# Fitting a nanobody to an SCP2 domain

The target was an SCP2 sterol-binding domain-containing protein from a Myxococcales bacterium, possibly one domain of a longer chain. The site combined two helical stretches, rich in greasy and positively charged side chains, with nearby loops.

Target: MPDASTSFTRDIPERIAKNPARASLIGATFVFRITGEGGGTWTVALKDNAGVVPGEAEDADCTLTMTHDAWREISDHPGRAMHHFTSGVVQVTGNAMLAIKLPAIIG

Starting nanobody: QVQLVESGGGLVRTGGSLRLSCAASGSDFEILFAKWYRQAPGLQREWIATIYINGFVDYASSVEGRFTGSRENEETVYLYLNNLEPEDTAVYYCEVTDLKTDESYWGQGTQVTVSS

Here is the predicted structure of the unmutated complex.
């Protein structure tokens, strides 16, 4: 079960590298705020210069906030991510339609 | 222009099975998610399943365990209807949303009739 650091420093960058055209099609920047022990904040750019960096981009299109435990549950069961978005387990600010597109790359 | 075609409906006996198809065609279309609905005469349209781009399917409780959704490819999804009962009789609709444009499209519907 990957922790947030492994997810954002290894797994997500590898997924982006496998399908850079789809990342560019999404054309957006996402901030992930993973709260609690072992969490952190990362910026995932799904653009022509797709990648993941630590920290929070000032002008992200969509910000997702969740606990580290919620992140692990989604990482273990990525098919259920939409349930977590609609139940409030994942708080989404900005353009929520973009969050629906995340499974095309990360899960 | 995008054309959306539902198919696979028909008349079956109680306990029977059908496979419904929802296919988008036209220019550079890719399904972000597809939603299946049904509407029996005199009733409101009921959401029954959502098929996401990663292949995950979310089901209404009324059909979970009997219906199975799947993503065939970028332009086509299926809904397998098993153990059909007369109360499943309805027109079944597919609504798809395009990954590229965020626009949604509906088909004309396909009739499913389940006889005793």
């Amino acid at each position: 079960m990957p922790d947030a650091s492994t997810s954002f420093t290894r797994d997500i960058p590898e997924r982006i590298a496998k399908n850079p055209a789809r990342a560019s099609l999404i054309g957006a920047t996402f901030v992930f705020r993973i709260t609690g022990e072992g969490g952190g904040t990362w910026t995932v750019a799904l653009k022509d210069n797709a990648g993941v960096v630590p920290g929070e981009a000032e002008d992200a299109d969509c910000t997702l906030t969740m606990t580290h435990d919620a992140w692990r549950e989604i990482s273990d069961h990525p098919g259920r991510a939409m349930h977590h978005f609609t139940s409030g387990v994942v708080q989404v600010t900005g353009n929520a339609m973009l969050a629906i597109k995340l499974p095309a790359i990360i899960g | 222009q995008v054309q959306l075609v539902e198919s696979g409906g028909g008349l079956v006996r109680t306990g029977g099975s059908l496979r419904l198809s929802c296919a988008a065609s036209g220019s550079d279309f890719e399904i972000l998610f597809a939603k299946w609905y049904r509407q029996a005469p005199g009733l409101q349209r009921e959401w029954i399943a959502t098929i996401y781009i990663n292949g995950f399917v979310d089901y209404a409780s009324s059909v979970e365990g009997r219906f199975t959704g799947s993503r065939e490819n970028e332009e086509t999804v299926y809904l397998y209807l098993n153990n059909l009962e007369p109360e499943d009789t309805a027109v079944y609709y597919c609504e798809v949303t395009d990954l590229k444009t965020d626009e949604s499209y509906w088909g004309q519907g396909t009739q499913v009739t389940v006889s005793s």

Every structure and binding change here was computed by a predictive model, not measured. Each candidate was made from the best design so far, the parent, and compared with it. Mutations always refer to the nanobody, whose numbering runs sequentially rather than by an antibody scheme.

## The CDR2 edge

The first candidate carried Y52F and F56Y. Tyr52 had rested on the target's Met82, and Phe56 on its Gly79. Predicted affinity held about level, and the parent stayed. Phe52 made no lasting contact and Tyr56 still lay on Gly79, suggesting that neither hydroxyl mattered much.

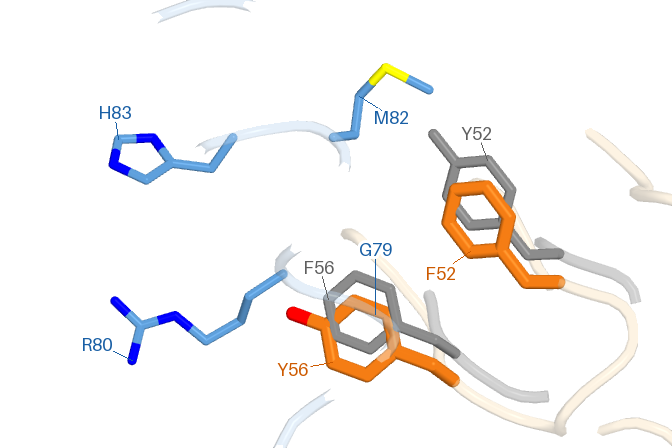
F56Y and Y52F near target Gly79 and Met82, with old side chains gray, new ones orange and target residues blue. In every panel, a dashed line is a polar contact in that particular model; some don't hold up in repeat predictions, and the text doesn't count them.

Next came L32D, F56W and D102Q. Leu32 had packed against target Ile100 and Lys101, Phe56 against Gly79, and Asp102 had formed a salt bridge with Lys101. This candidate ranked far worse, with no reliable docking. Burying a charge at 32 could have been costly, though any of the mutations might have been responsible.

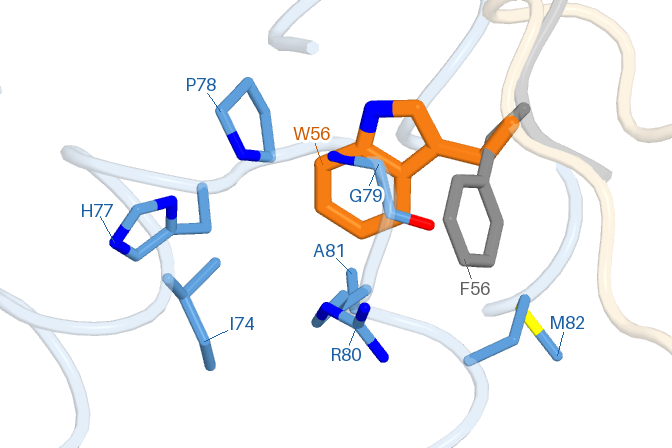
F56W overlaid on the parent's pose, near target Pro78, Gly79 and Arg80.

## Around the target's Ile100 and Lys101

L32W and D102M replaced the same two partners of target Lys101, while T97A changed a residue with no regular contact. The predicted effect was strongly negative, and the complex became uncertain. Tryptophan may have been too bulky for the leucine's spot.

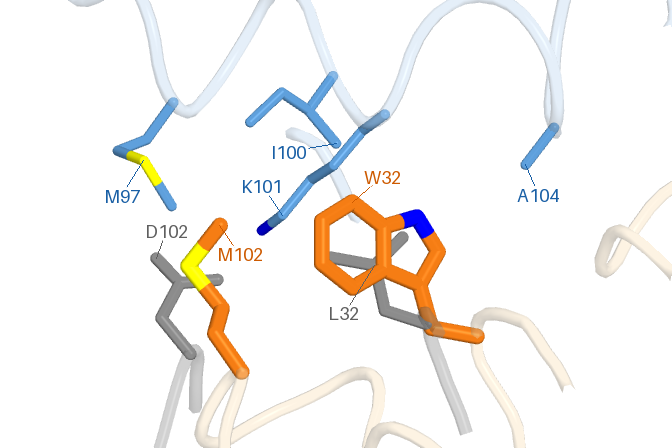
L32W and D102M near target Ile100 and Lys101.

L32I and D102Y revisited that pair, joined by D58N at a position clear of the target. The candidate was predicted to bind much worse and had no convincing pose. Isoleucine is a mild substitute for leucine, but the combination hid its individual effect.

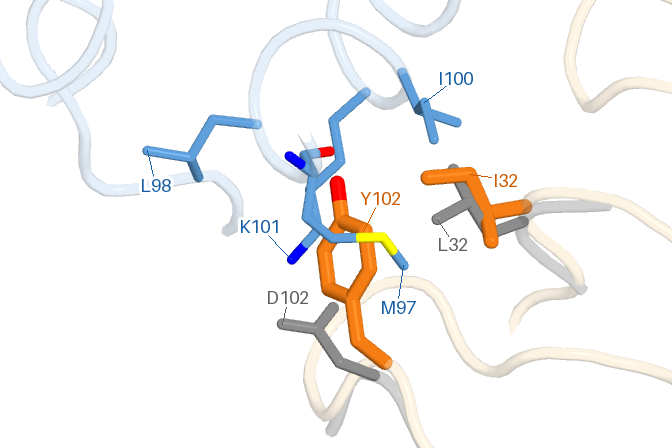
L32I and D102Y overlaid on the parent's pose, near target Ile100 and Lys101.

Another candidate combined E30N, L32R and L99V. Glu30 had paired with target Arg22, and Leu32 had touched Ile100 and Lys101. Leu99 had packed on Leu25 and Lys101, its backbone hydrogen-bonding to the latter. Predicted affinity fell steeply, leaving no dependable structure. Removing an acid and adding an arginine probably suited this positive surface poorly.

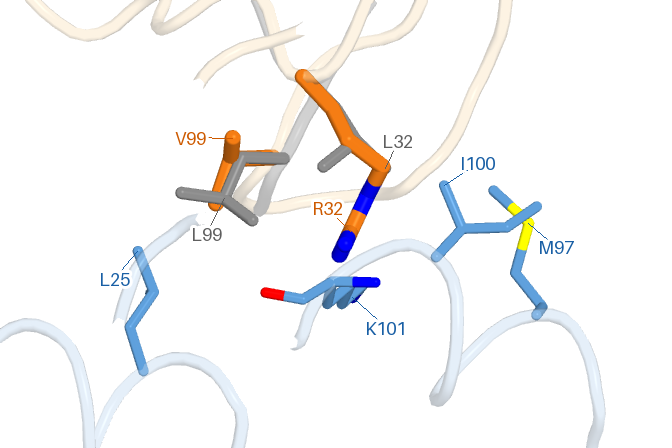
L32R and L99V overlaid on the parent's pose, near target Leu25, Ile100 and Lys101.

## The CDR3 contacts

F29Y, Y52F and L99I followed. Phe29 had lacked a stable contact, Tyr52 had touched target Met82, and Leu99 had spanned Leu25 and Lys101. The candidate ranked better and became the parent. Ile99 kept the leucine's packing and backbone hydrogen bond, while Tyr29 and Phe52 made no consistent contact. Isoleucine's branching might have steadied the loop, but the contacts did not explain the gain.

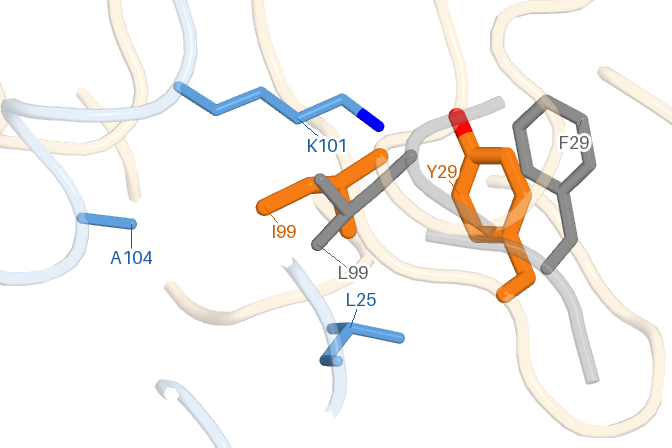
L99I and F29Y near target Leu25 and Lys101.

F56H altered the ring lying on target Gly79 and Arg80, and D102T removed the acid paired with Lys101. The predicted effect was positive, so both were kept. His56 only grazed Gly79, and Thr102 brushed Ile100 and Lys101. Elsewhere, the nanobody's Phe52 reached target Pro103, Ile53 reached Arg22, and Asn54 shifted from Pro103 to Gly107, while Ile99 stopped packing on Lys101. The smaller side chains may have let the nanobody settle differently. Evidently the salt bridge was dispensable.

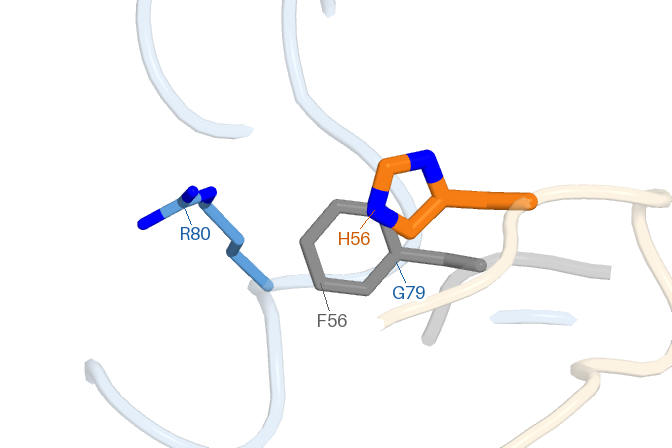
F56H beside target Gly79 and Arg80.

T102D then put the acid back where threonine had skimmed target Ile100 and Lys101, and E103K reversed a charge with no steady partner. Predicted affinity dropped sharply. The salt bridge returned and Lys103 found no partner. The nanobody's Ile99 regained target Lys101 but lost Arg22 and Leu25, and Phe52 lost Pro103. The acid may have pulled CDR3 off its packing, or the added lysine may have been repelled by the positive site.

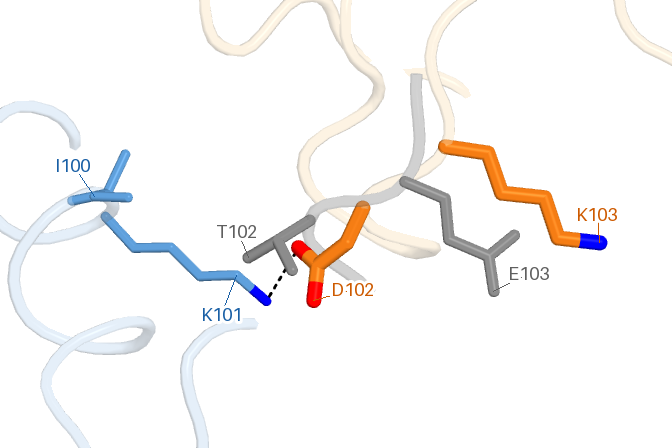
T102D and E103K near target Ile100 and Lys101.

## The helical face

Y29S, F33A and I53V all shrank side chains. Tyr29 had lightly touched target Leu25, Phe33 had covered Ile100, and Ile53 had met Arg22, Pro103 and Ala104. The candidate ranked worse. Ser29 still grazed Leu25, but Ala33 lost its contact and Val53 no longer reached Arg22. The nanobody's Asn54 gained packing and a hydrogen bond to the backbone of target Pro103, and Thr102 packed on Lys101, apparently too little to offset the lost hydrophobic surface.

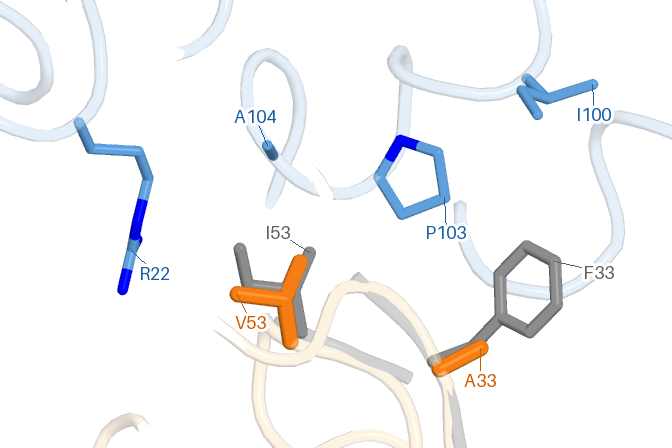
I53V and F33A near target Arg22, Ile100, Pro103 and Ala104.

Y29L changed the tyrosine at the edge of target Leu25, and E30Y replaced the acid paired with Arg22. This pair was predicted to bind worse. Leu29 made no lasting contact, while Tyr30 lay against Arg22 and Leu25. The nanobody's Ile99 lost Arg22, and its Lys100 lost a backbone hydrogen bond to target Lys101. Aromatic packing seemed a poor exchange for this salt bridge.

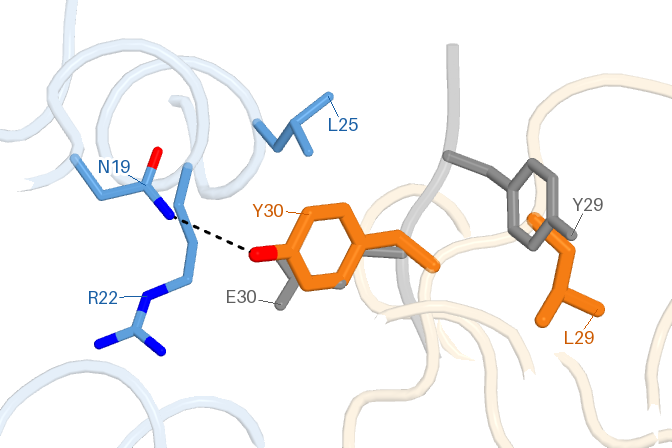
E30Y and Y29L near target Arg22 and Leu25.

Next were D58L and K100L. Asp58 had just reached target Gly79, while the nanobody's Lys100 had packed on Leu25 and bonded through its backbone to Lys101. The predicted effect was heavily negative, and the placement was unreliable. Both positions may have needed a polar tip facing water.

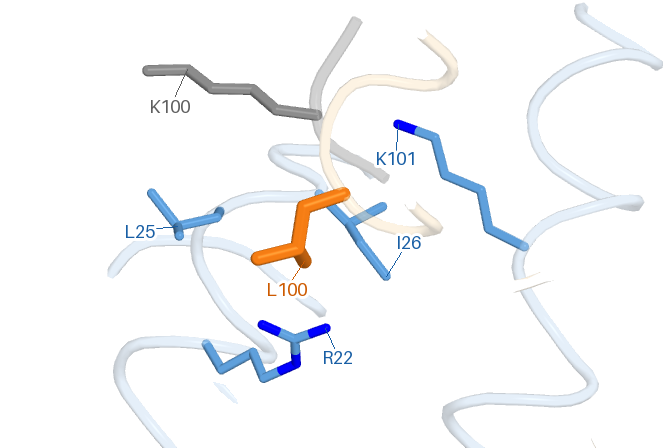
K100L near target Leu25 and Lys101.

D28F and Y29D effectively swapped an acid and a ring. Asp28 had lain against target Leu25, which Tyr29 had only brushed. Predicted affinity rose, making this the parent. Asp29 took over the Leu25 contact, and Phe28 had no regular partner. The acid may have sat more comfortably here, near a positive helix, although no new salt bridge appeared.

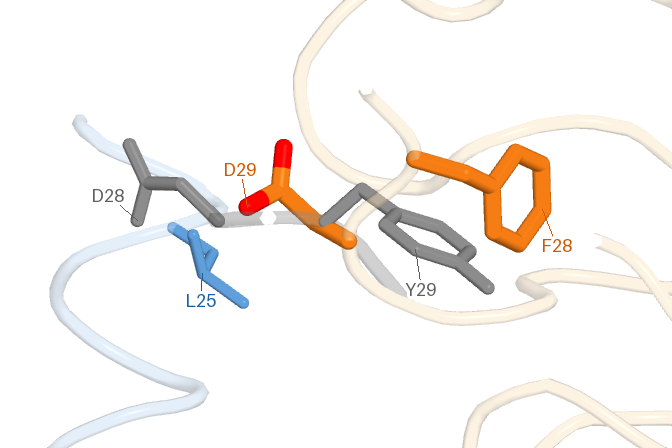
Y29D and D28F beside target Leu25.

L32R and K100I came next. Leu32 had still packed on target Ile100 and Lys101, and the nanobody's Lys100 had supplied Leu25 packing and its backbone bond. The candidate ranked much worse and could not be docked with confidence. Arginine beside target Lys101 was a plausible cause, as was again trading the nanobody's lysine for a hydrophobe.

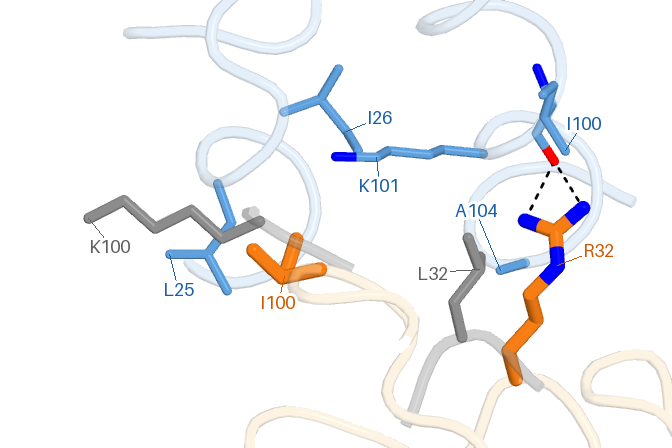
K100I and L32R near target Leu25, Ile100 and Lys101.

L32D changed the same leucine, alongside I99L. Ile99 had nestled against target Arg22, Leu25 and Ile26, with a backbone bond to Lys101. Predicted binding was far worse, with no trustworthy pose. Since leucine at 99 had docked in the starting design, suspicion fell mainly on placing aspartate against a greasy patch.

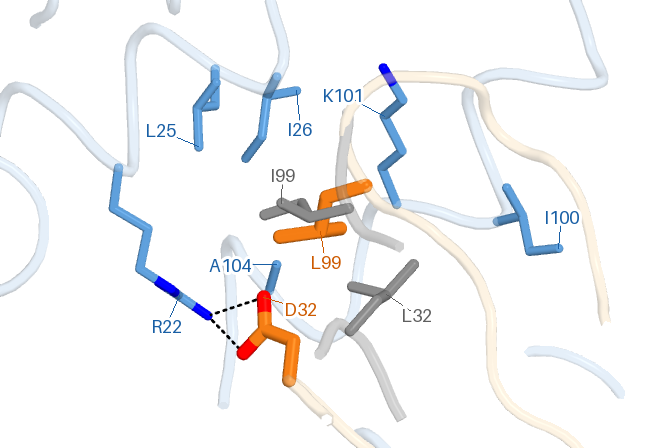
I99L and L32D near target Leu25, Ile26, Ile100 and Lys101.

## CDR1, CDR2 and the target's loops

L32I returned, now with H56Q. Leu32 had touched target Ile100 and Lys101, while His56 had made only glancing contact with Gly79. The candidate was predicted to bind better and was carried forward. Ile32 packed on Lys101 and Ala104, and Gln56 lay on His77 and hydrogen-bonded to the backbone of Asp76. The nanobody's Asn54 also bonded to the backbone of target Gly107, and Asp58 formed a salt bridge with Arg80. A flexible amide plausibly suited the loop's exposed backbone. The result also suggested that the earlier L32I candidate had suffered from its other mutations or its different parent.

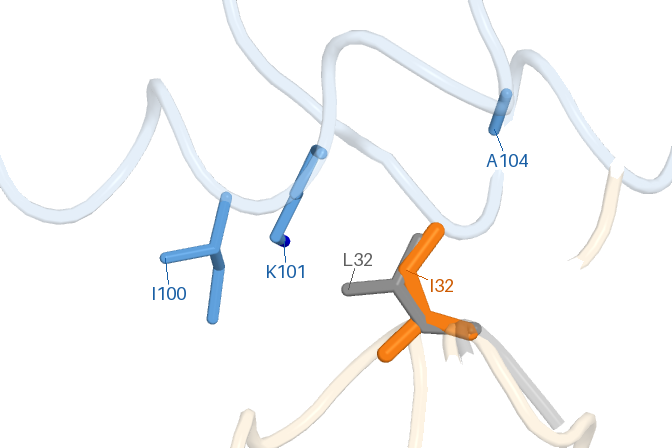
L32I near target Ile100, Lys101 and Ala104.

D29L and F52I altered residues resting on target Leu25 and Gly79, respectively. Predicted affinity fell a long way. Leu29 kept Leu25, and Ile52 touched Pro78 and Gly79. The nanobody's Thr102 gained target Lys101, while its Lys100 lost Leu25. These modest shifts did not account for so large a drop, though losing an acid or a flat ring may have mattered.

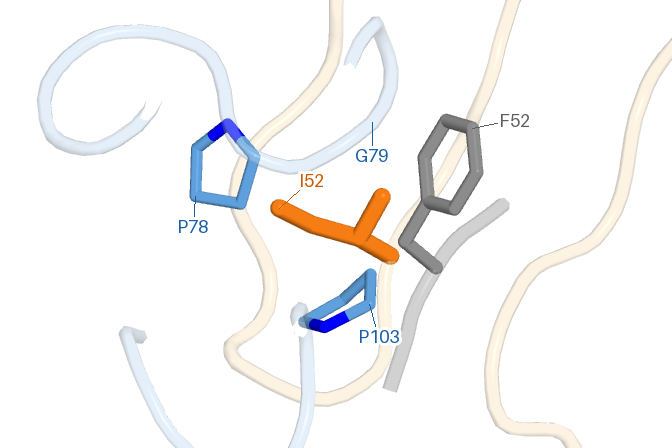
F52I near target Pro78 and Gly79.

I32Y enlarged the residue on target Lys101 and Ala104, and Q56R replaced the partner of Asp76 and His77. The candidate ranked far worse, its pose uncertain. Tyrosine could have crowded the helix, and arginine brought positive charge toward target Arg80.

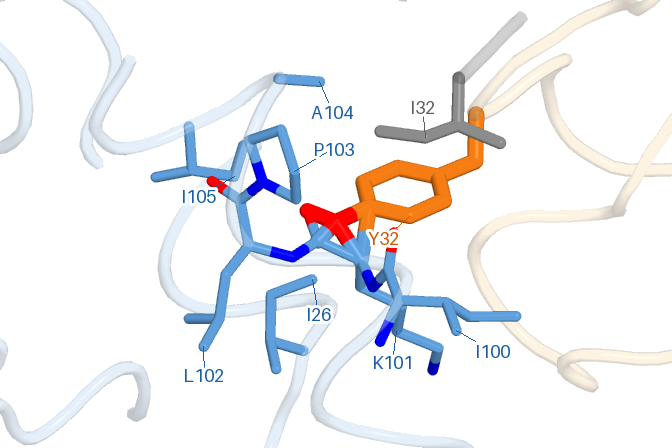
I32Y near target Ile100, Lys101 and Ala104.

D58T, I99F and T102S were tried together. Asp58 had paired with target Arg80, Ile99 had held Arg22, Leu25 and Ile26 while bonding to Lys101, and Thr102 had rested on Ile100. The predicted effect was strongly negative, and no credible complex emerged. A lost salt bridge and an oversized ring at 99 were both reasonable suspects.

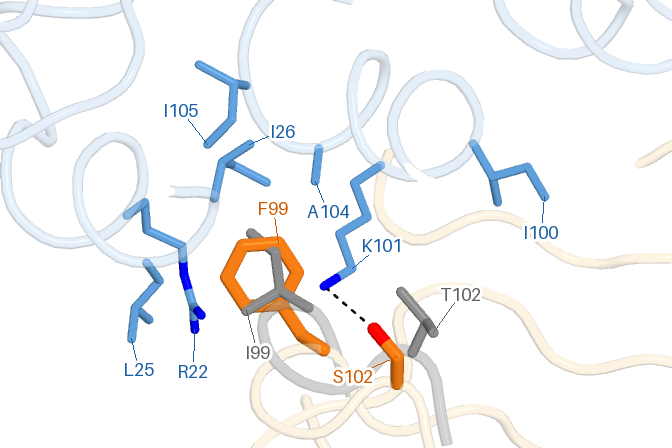
I99F and T102S near target Leu25, Ile26 and Ile100.

I32V trimmed the side chain on target Lys101 and Ala104, while I53F enlarged the one on Arg22, Pro103 and Ala104. The pair was predicted to bind much worse, without a reliable pose. Valine may have left a gap, or phenylalanine may have overfilled its space.

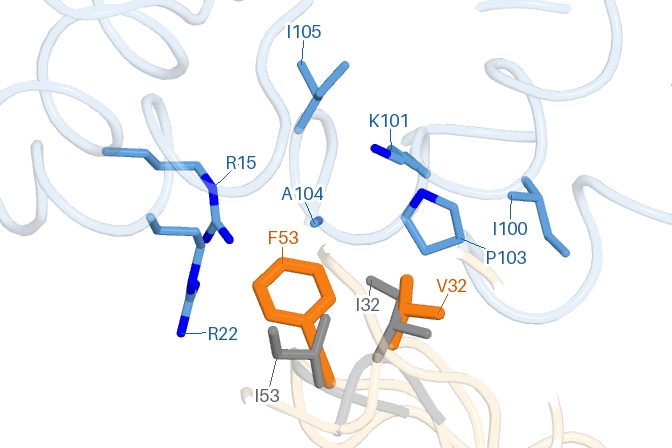
I53F and I32V near target Arg22, Lys101, Pro103 and Ala104.

## The whole interface

The best design was the candidate that added L32I and H56Q. It ranked far better than the start, with a confidently predicted interface, and carried D28F, F29D, L32I, Y52F, F56Q, L99I and D102T.

Final nanobody: QVQLVESGGGLVRTGGSLRLSCAASGSFDEIIFAKWYRQAPGLQREWIATIFINGQVDYASSVEGRFTGSRENEETVYLYLNNLEPEDTAVYYCEVTDIKTTESYWGQGTQVTVSS

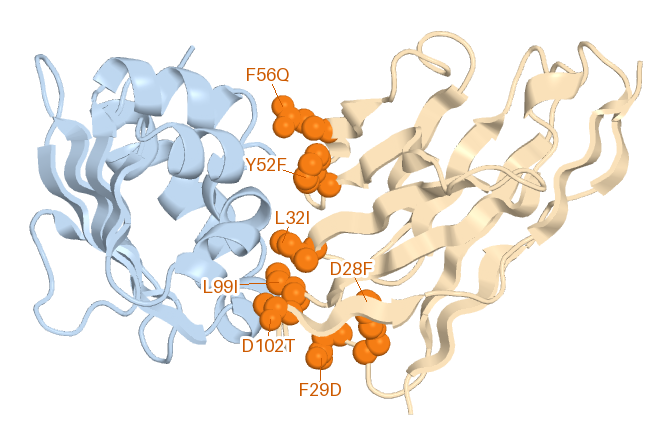
The final complex, with the target pale blue, the nanobody pale orange and side chains that differ from the start as orange spheres.

Because mutations always came in groups, the lessons for individual positions remained inferences. The predictions favored a snug hydrophobic center: nanobody Ile99 on target Arg22, Leu25 and Ile26, Ile32 on Lys101 and Ala104, and Ile53 on Arg22, Pro103 and Ala104. The nanobody's Phe33 and small, neutral Thr102 covered target Ile100, and its Phe52 lay on Gly79.

Around that center, they favored polar residues. Nanobody Glu30 and Asp58 paired with target Arg22 and Arg80, while the amides Asn54 and Gln56 reached the backbone at Gly107 and Asp76. Asp29 and Lys100 of the nanobody both leaned on target Leu25, and its backbone at 99 and 100 held Lys101.

The predictions argued against charged or aromatic residues at 32, rings at 53 or 99, hydrophobes replacing the nanobody's Lys100, and extra positive charge near this basic site. Nor did every salt bridge earn its place: the best-ranked designs did without the one to target Lys101 and kept CDR3 packed against the helices.